# Substitutions in a minibinder against a DUF4304 domain-containing protein

The target was a DUF4304 domain-containing protein from the Terrabacteria group.

Target sequence: MIGSPEVNKIIRKILSPVLRGNGFDKVKTRNNWADRDPCIWVLNIRAVKPHSFPSVSVSVWLGIYYKFISPDIPGRLLVDTDKDGKLIPKEWMCHIRNHLVLAELDQSKYTKSLRSSAEANRNDIWWIEPDGSNLEDVIHDIKIAFFNSRNSVV

Starting binder sequence: SKMERLKELQEELRKVVDEPFKLVVDDLGKSIEQWARNPGSGFLRDNVESLAEKLLDQFKSEKAKSLLIEMIETAS

Modelled complex:
């Protein structure tokens, strides 16, 4: 059964180099930041194995954090900084949060064990088979989806 | 149409806000259009309303606040 180390390995092989080549100056496999002053783009990958389902669900978020927007009142926004003082907001702290959507992958042949056809037909979740047989295809499609979303953001 | 009205309001808002906020107006406009196309999505609504709430606190112009409110009402 496929696990996090195998997923992370393929992310680092296929997707992480693309992010570095497209302005992401801090690439940490599942959490990635591009400083595009006056904002920061955050790309977050969530891979979860549901309790009663053997496939791994993958969702990918692309958020925009605006450095010039004041923190919420009354709480302060707890945005971490790296050792160089650069802001590394979590994806859920972003002011705009978007899912990436399936680009070209047809998942209908991978979804035999999904609970419902509605889950099988969602365009904002990739499904990795328990044996990992489609893992590279999934990560490749996420790469294409990233390029699609990049073109729709100023 | 609703989409034409949203684009008109976005352009007027863009004219009224200071330079760094013009970038936000461009991105917010895309989010509002997405929400208008999927009005049952709680995620899209929450995304738009959370950012709008922050902008209403920070906009200095009553015209800018009024335009943003009208965009939200038009999309909903």
């Amino acid at each position: 059964m496929i696990g996090s180390p195998e997923v992370n390995k393929i992310i680092r092989k296929i997707l992480s180099p693309v992010l570095r080549g497209n302005g992401f100056d801090k690439v940490k496999t599942r959490n990635n930041w591009a400083d595009r002053d006056p904002c920061i783009w955050v790309l977050n990958i969530r891979a979860v194995k549901p309790h009663s389902f053997p496939s791994v669900s993958v969702s990918v978020w692309l958020g925009i954090y605006y450095k010039f927007i004041s923190p919420d009142i009354p709480g302060r926004l707890l945005v971490d900084t790296d050792k160089d003082g650069k802001l590394i907001p979590k994806e859920w702290m972003c002011h705009i949060r978007n899912h990436l959507v399936l680009a070209e992958l047809d998942q209908s042949k991978y979804t035999k064990s999904l609970r419902s056809s509605a889950e099988a037909n969602r365009n904002d979740i990739w499904w990795i088979e328990p044996d990992g047989s489609n893992l590279e295809d999934v990560i490749h499609d996420i790469k294409i989806a990233f390029f699609n979303s990049r073109n729709s953001v100023v | 149409s609703k989409m034409e009205r949203l684009k008109e309001l976005q352009e007027e808002l863009r004219k009224v806000v200071d330079e760094p906020f013009k970038l936000v107006v461009d991105d917010l406009g895309k989010s509002i259009e997405q929400w208008a196309r999927n009005p049952g999505s709680g995620f899209l609504r929450d995304n738009v309303e959370s950012l709008a709430e922050k902008l209403l606190d920070q906009f200095k112009s009553e015209k800018a606040k009024s335009l943003l409110i009208e965009m939200i009402e038009t999309a909903s």

All structures and effects described here were predicted by computation, and no binding was measured.

## The target's Tyr66–Ile69 patch and the binder's helices 2 and 3

The first variant carried V24L, in helix 2 of the binder, where Val24 packed against target Tyr66, Phe68 and Ile69. It underperformed the starting design in predicted binding. Leucine kept these partners, but binder Leu23 lost target Tyr66 and binder Lys54 lost target Ile69, suggesting that the longer side chain pushed its neighbours out of place.

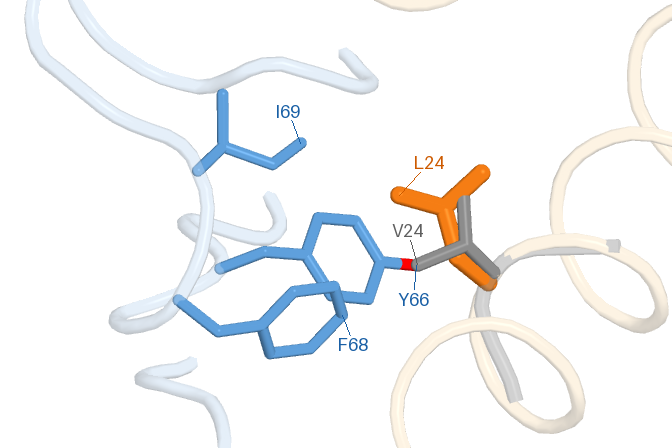
V24L beside target Tyr66, Phe68 and Ile69, with the old side chain in gray, the new one in orange and target residues in blue. Throughout, dashed lines are the polar contacts of just the one model drawn; a bond that most other predictions lack is treated as absent in the text.

E53K reversed the charge of a helix 3 residue that made no steady contact with the target. The substitution was judged about neutral for predicted binding and was not kept. Lysine also stayed clear of the target, which probably explains why the charge mattered little.

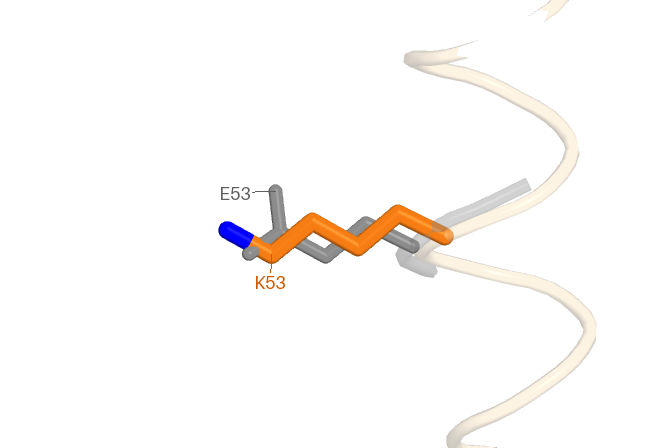
E53K, with no target residue close enough to be drawn.

P20E and N47Y replaced binder Pro20, which lay against target Phe68, and Asn47, which packed on target Arg97 and hydrogen-bonded to its backbone. When introduced together, they severely impaired predicted binding. The variant could not be placed reliably on the target. A charge beside the aromatic ring or a bulky group at the backbone hydrogen bond could each have been responsible.

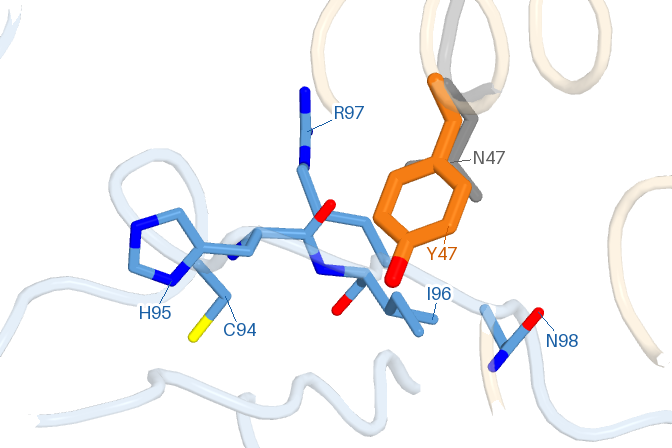
N47Y laid onto the earlier design's pose, near target His95, Ile96, Arg97 and Asn98.

The next variant combined P20L, D27P and F43M. Besides the Pro20 contact, these affected binder Asp27, which hydrogen-bonded to target Tyr66 and packed on it and Ile96, and binder Phe43, which rested on target Trp61 and Arg97. Introducing them lowered predicted binding sharply, leaving the binding mode uncertain. Proline at position 27 cannot supply that side-chain hydrogen bond and may have distorted helix 2, although the other substitutions could also have contributed.

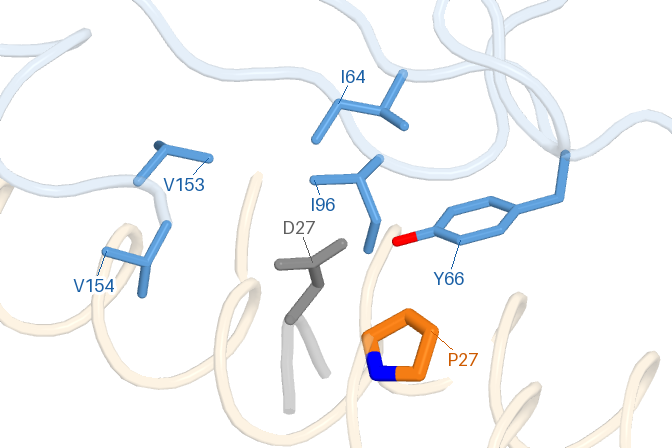
D27P near target Ile64, Tyr66 and Ile96.

## The target's C-terminus and the surface around Ile96

D26F and K30H altered helix 2 where binder Asp26 grazed target Val154 and Lys30 hydrogen-bonded to the backbone of target Ser152. This variant showed reduced predicted binding. No dependable arrangement of the complex emerged. Histidine may have been too short to reach the backbone, or phenylalanine may have crowded the target's C-terminus.

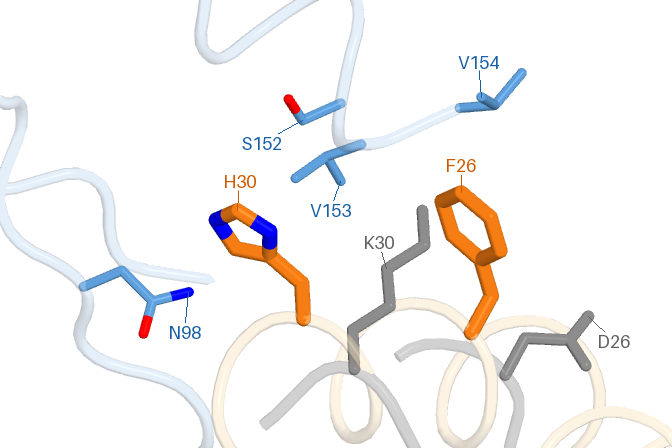
K30H and D26F near target Ser152, Val153 and Val154.

F21L, L28I and L51Q changed binder Phe21, which packed on target Phe68, and Leu28 and Leu51, which respectively brushed and packed against target Ile96. Introduced into the current lead, still the starting design, they produced a large predicted loss in binding. The variant's position on the target was unresolved. Losing an aromatic partner for Phe68 and placing an amide against Ile96 were both plausible causes.

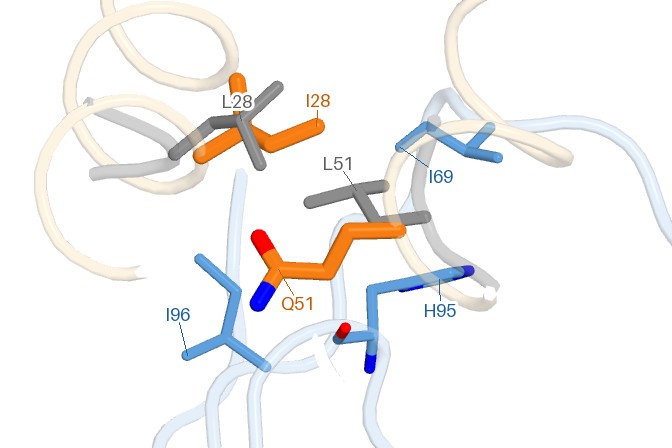
L51Q and L28I laid onto the earlier design's pose, near target Ile69, His95 and Ile96.

L23E, L51E and L55M replaced binder leucines that lay against target Pro38 and Tyr66 (Leu23), against Ile96 (Leu51) and just within reach of Ile69 (Leu55). The binder carrying them fell far below the current lead in predicted binding, and no trustworthy complex was obtained. Burying carboxylates against nonpolar side chains is costly, so the glutamates were the likelier cause, though neither was tested alone.

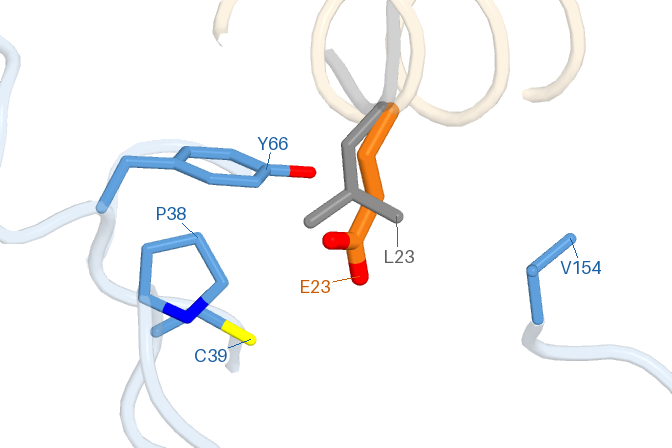
L23E laid onto the earlier design's pose, near target Pro38, Cys39 and Tyr66.

## Helix 3 beside the target's Arg97–His99 segment

L44R replaced a helix 3 leucine that had no steady contact with the target. It was judged favourable for predicted binding, and the variant became the current lead. Arg44 made only light contact with target Asn98 and His99, although later models showed a hydrogen bond to Asn98. Its length and polar tip probably let it reach a polar edge that leucine could not use.

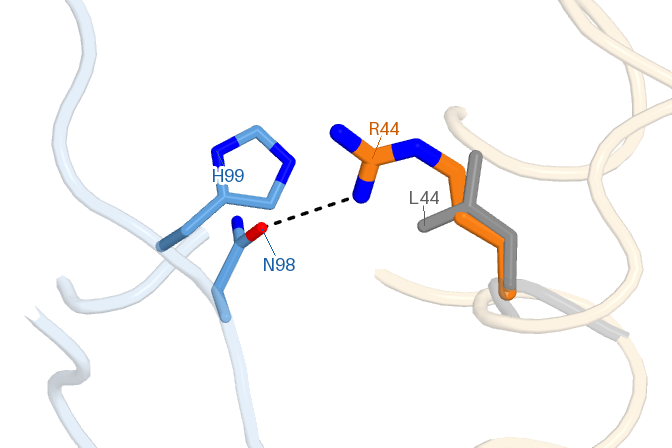
L44R near target Asn98 and His99.

V24I, L28F and F43Y enlarged binder Val24, on target Tyr66, Phe68 and Ile69; Leu28, at the fringe of target Ile96; and Phe43, now on target Trp61, Arg97 and Asn98. When added to the current lead, they greatly impaired predicted binding. Ile24 kept its partners, Phe28 had no steady one, and Tyr43 kept its own while adding target His99. These contacts did not explain so large a loss, although crowding at position 24 would be consistent with V24L.

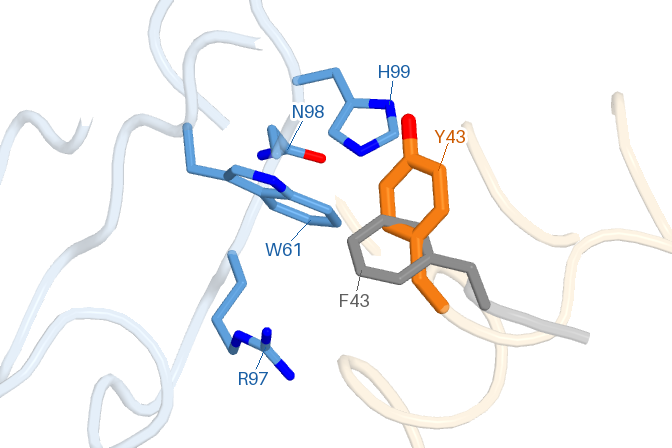
F43Y near target Trp61, Arg97, Asn98 and His99.

## Helix 2 along target Tyr66 and Phe68, and the Arg97 backbone

P20T and D27N changed binder Pro20, on target Phe68, and removed the charge of Asp27, the hydrogen-bond partner of target Tyr66. Introducing the pair lowered predicted binding markedly. Thr20 still met Phe68, and Asn27 kept the hydrogen bond and added one to the backbone of target Val154. However, Asn27 no longer packed on Tyr66, binder Leu23 lost target Pro38 and Tyr66, and binder Val24 lost target Ile69, which binder Leu55 now packed against. Helix 2 had probably shifted, at a cost the new contacts did not offset.

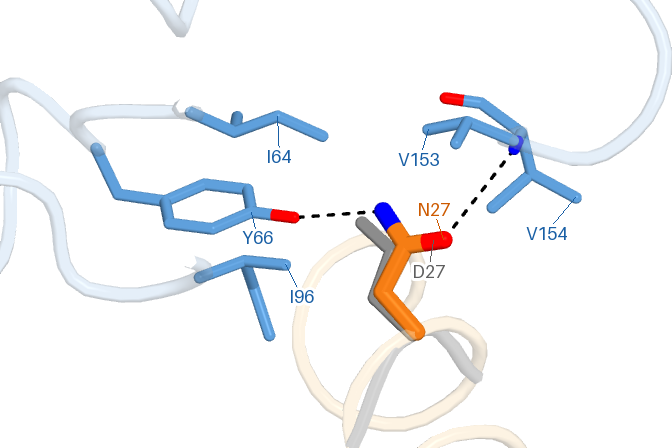
D27N near target Tyr66, Ile96 and Val154.

P20V and K30V replaced binder Pro20, on target Phe68, and Lys30, which in the current lead packed on target Val154. The variant showed greatly reduced predicted binding. Val20 retained Phe68 and Val30 met target Val153 instead, while binder Val24 and Gln58 both lost target Ile69, and Gln58 lost its hydrogen bond to the backbone of target Ser70. Either valine may have disturbed how the helices sat on this loop.

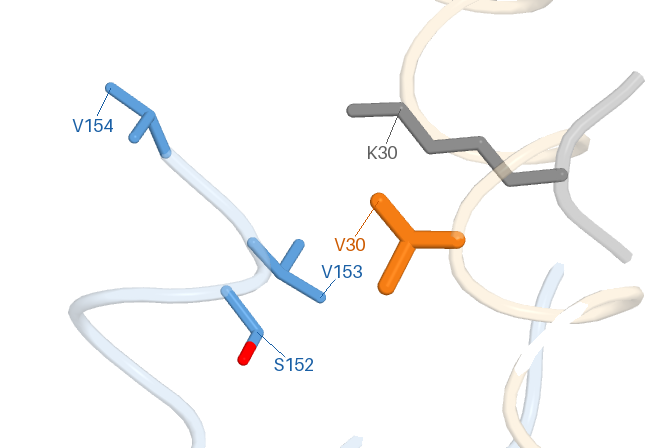
K30V near target Ser152, Val153 and Val154.

F21Y, G42K and N47Q were tested together. Binder Phe21 then packed on target Phe68 and Ile69, Gly42 had no steady contact, and Asn47 engaged target Arg97. Introduced into the current lead, they produced a predicted gain in binding, and all three were carried forward. Tyr21 kept only Phe68, and Lys42 remained off the interface. Gln47 preserved the hydrogen bond to the Arg97 backbone while packing on target Ile96. Binder Leu51 and Leu55 gained packing on Ile69 as Gln58 lost it. Glutamine's extra reach may have helped, as may replacing a flexible glycine within a helix, but no substitution was isolated.

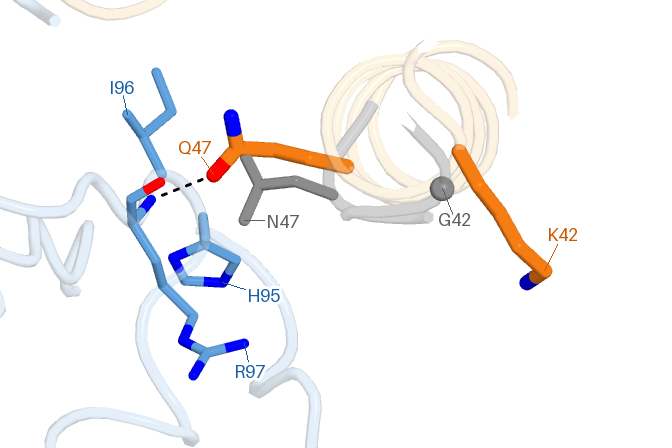
N47Q and G42K, with target His95, Ile96 and Arg97.

D27E, Q34L and S50T affected the hydrogen bond from binder Asp27 to target Tyr66 and the marginal contacts of Gln34 with target Asn98 and Ser50 with target Asp72. This binder roughly matched the current lead in predicted binding and was not adopted. Glu27 gave up Tyr66 for packing on target Ile64 and Ile96, Leu34 met target Val154, and Thr50 had no steady partner. Binder Lys54 lost target His95, and Leu55 lost target Ile69. The gains and losses may have cancelled, suggesting that the Tyr66 hydrogen bond was replaceable in this setting.

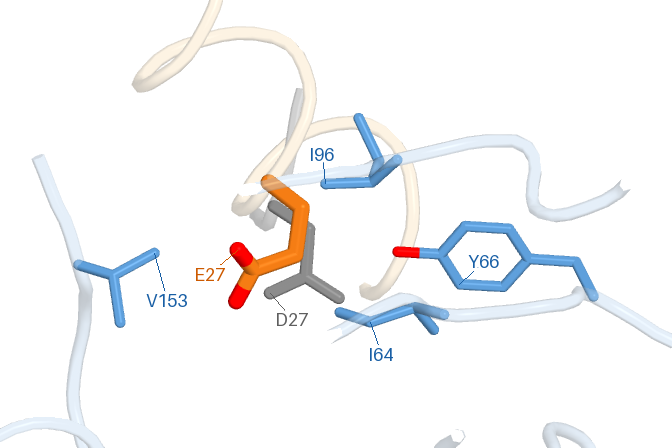
D27E near target Ile64, Tyr66 and Ile96.

## The target's Phe68–Ile69 loop and positions off the interface

P20R and L55F put larger side chains where binder Pro20 met target Phe68 and Leu55 met target Ile69. The pair was judged strongly unfavourable for predicted binding. The model could not settle on a placement, perhaps because one or both side chains were too bulky for this loop.

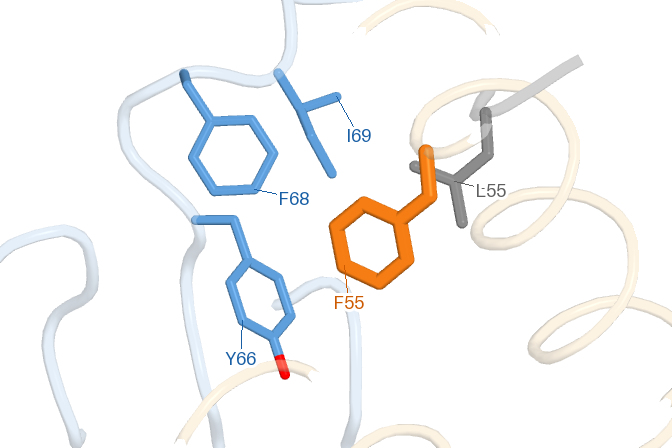
L55F near target Tyr66, Phe68 and Ile69.

P20Y, R44K and L55Q changed the same loop contacts, along with the hydrogen bond from binder Arg44 to target Asn98. When introduced, they badly impaired predicted binding, again without a reliable complex. Tyrosine may have crowded Phe68, lysine may have missed Asn98, and glutamine is a poor match for Ile69. Every variant lacking Pro20 had fared far worse, which suggested a role for its compact, rigid ring, although it was never replaced alone.

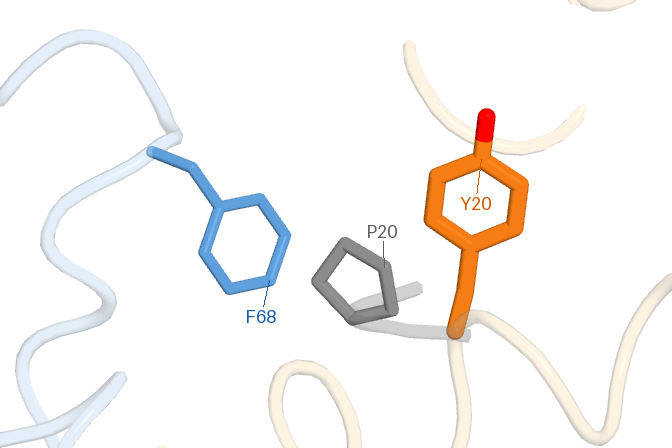
P20Y laid onto the earlier design's pose, beside target Phe68.

E53K was then paired with I72V, in helix 4; neither original binder residue had a steady contact with the target. Introducing them raised predicted binding, and both were kept. The new residues also stayed off the interface, while binder Lys30 gained packing on target Val154. The contacts offered little explanation, and an indirect effect on helix packing was possible. E53K had been about neutral in an earlier background, but I72V was never tested alone, so the credit could not be assigned.

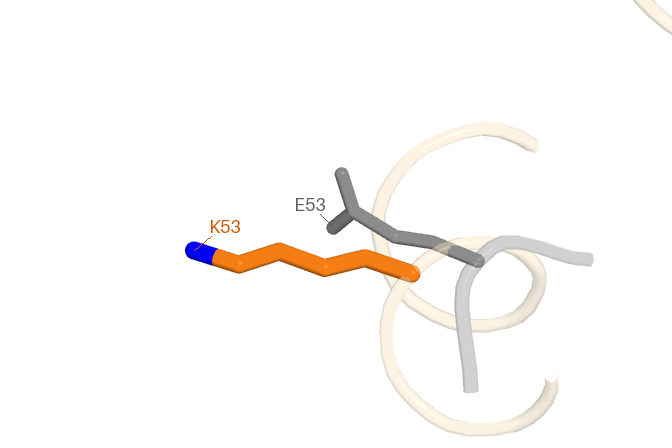
E53K in the variant that also carried I72V, with no target residue near enough to be drawn.

## The interface as a whole

This last variant was the best overall. It carried F21Y, G42K, L44R, N47Q, E53K and I72V, had a confidently modelled interface, and far surpassed the starting design in predicted binding.

Final binder sequence: SKMERLKELQEELRKVVDEPYKLVVDDLGKSIEQWARNPGSKFRRDQVESLAKKLLDQFKSEKAKSLLIEMVETAS

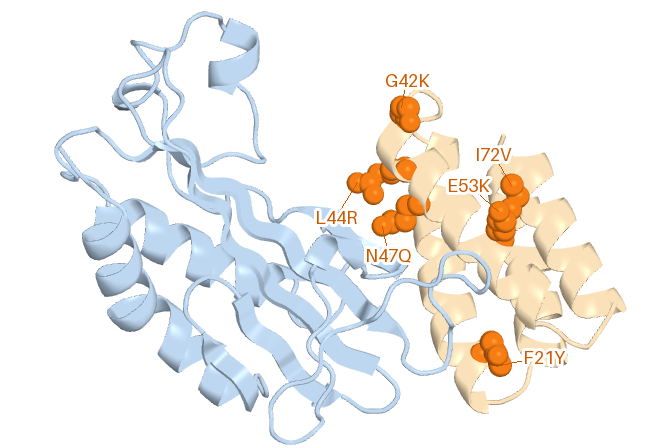
The final complex, with the target in pale blue, the binder in pale orange and side chains that differ from the start as orange spheres.

The predictions favoured close nonpolar packing on target Tyr66, Phe68, Ile69 and Ile96. The binder supplied this with proline at 20, an aromatic ring at 21, a small valine at 24 and leucines at 51 and 55, while Leu23 covered target Pro38 and Cys39 and Phe43 covered target Trp61 and Arg97.

Around that patch, the predictions favoured polar side chains with suitable reach: Arg44 to target Asn98, Gln47 to the Arg97 backbone and Gln58 to the backbone of Phe68 and Ser70. Binder Asp27 hydrogen-bonded to target Tyr66, though a variant with glutamate there scored similarly, and binder Lys30 and Lys54 packed on target Val154 and Ile69, respectively.

The predictions argued against enlarging Val24, replacing Pro20, putting proline at 27, shortening Lys30, or placing polar or charged groups at 23, 51 and 55. Of these cautions, only the one at position 24 was backed by a single substitution; the rest were inferred from combinations.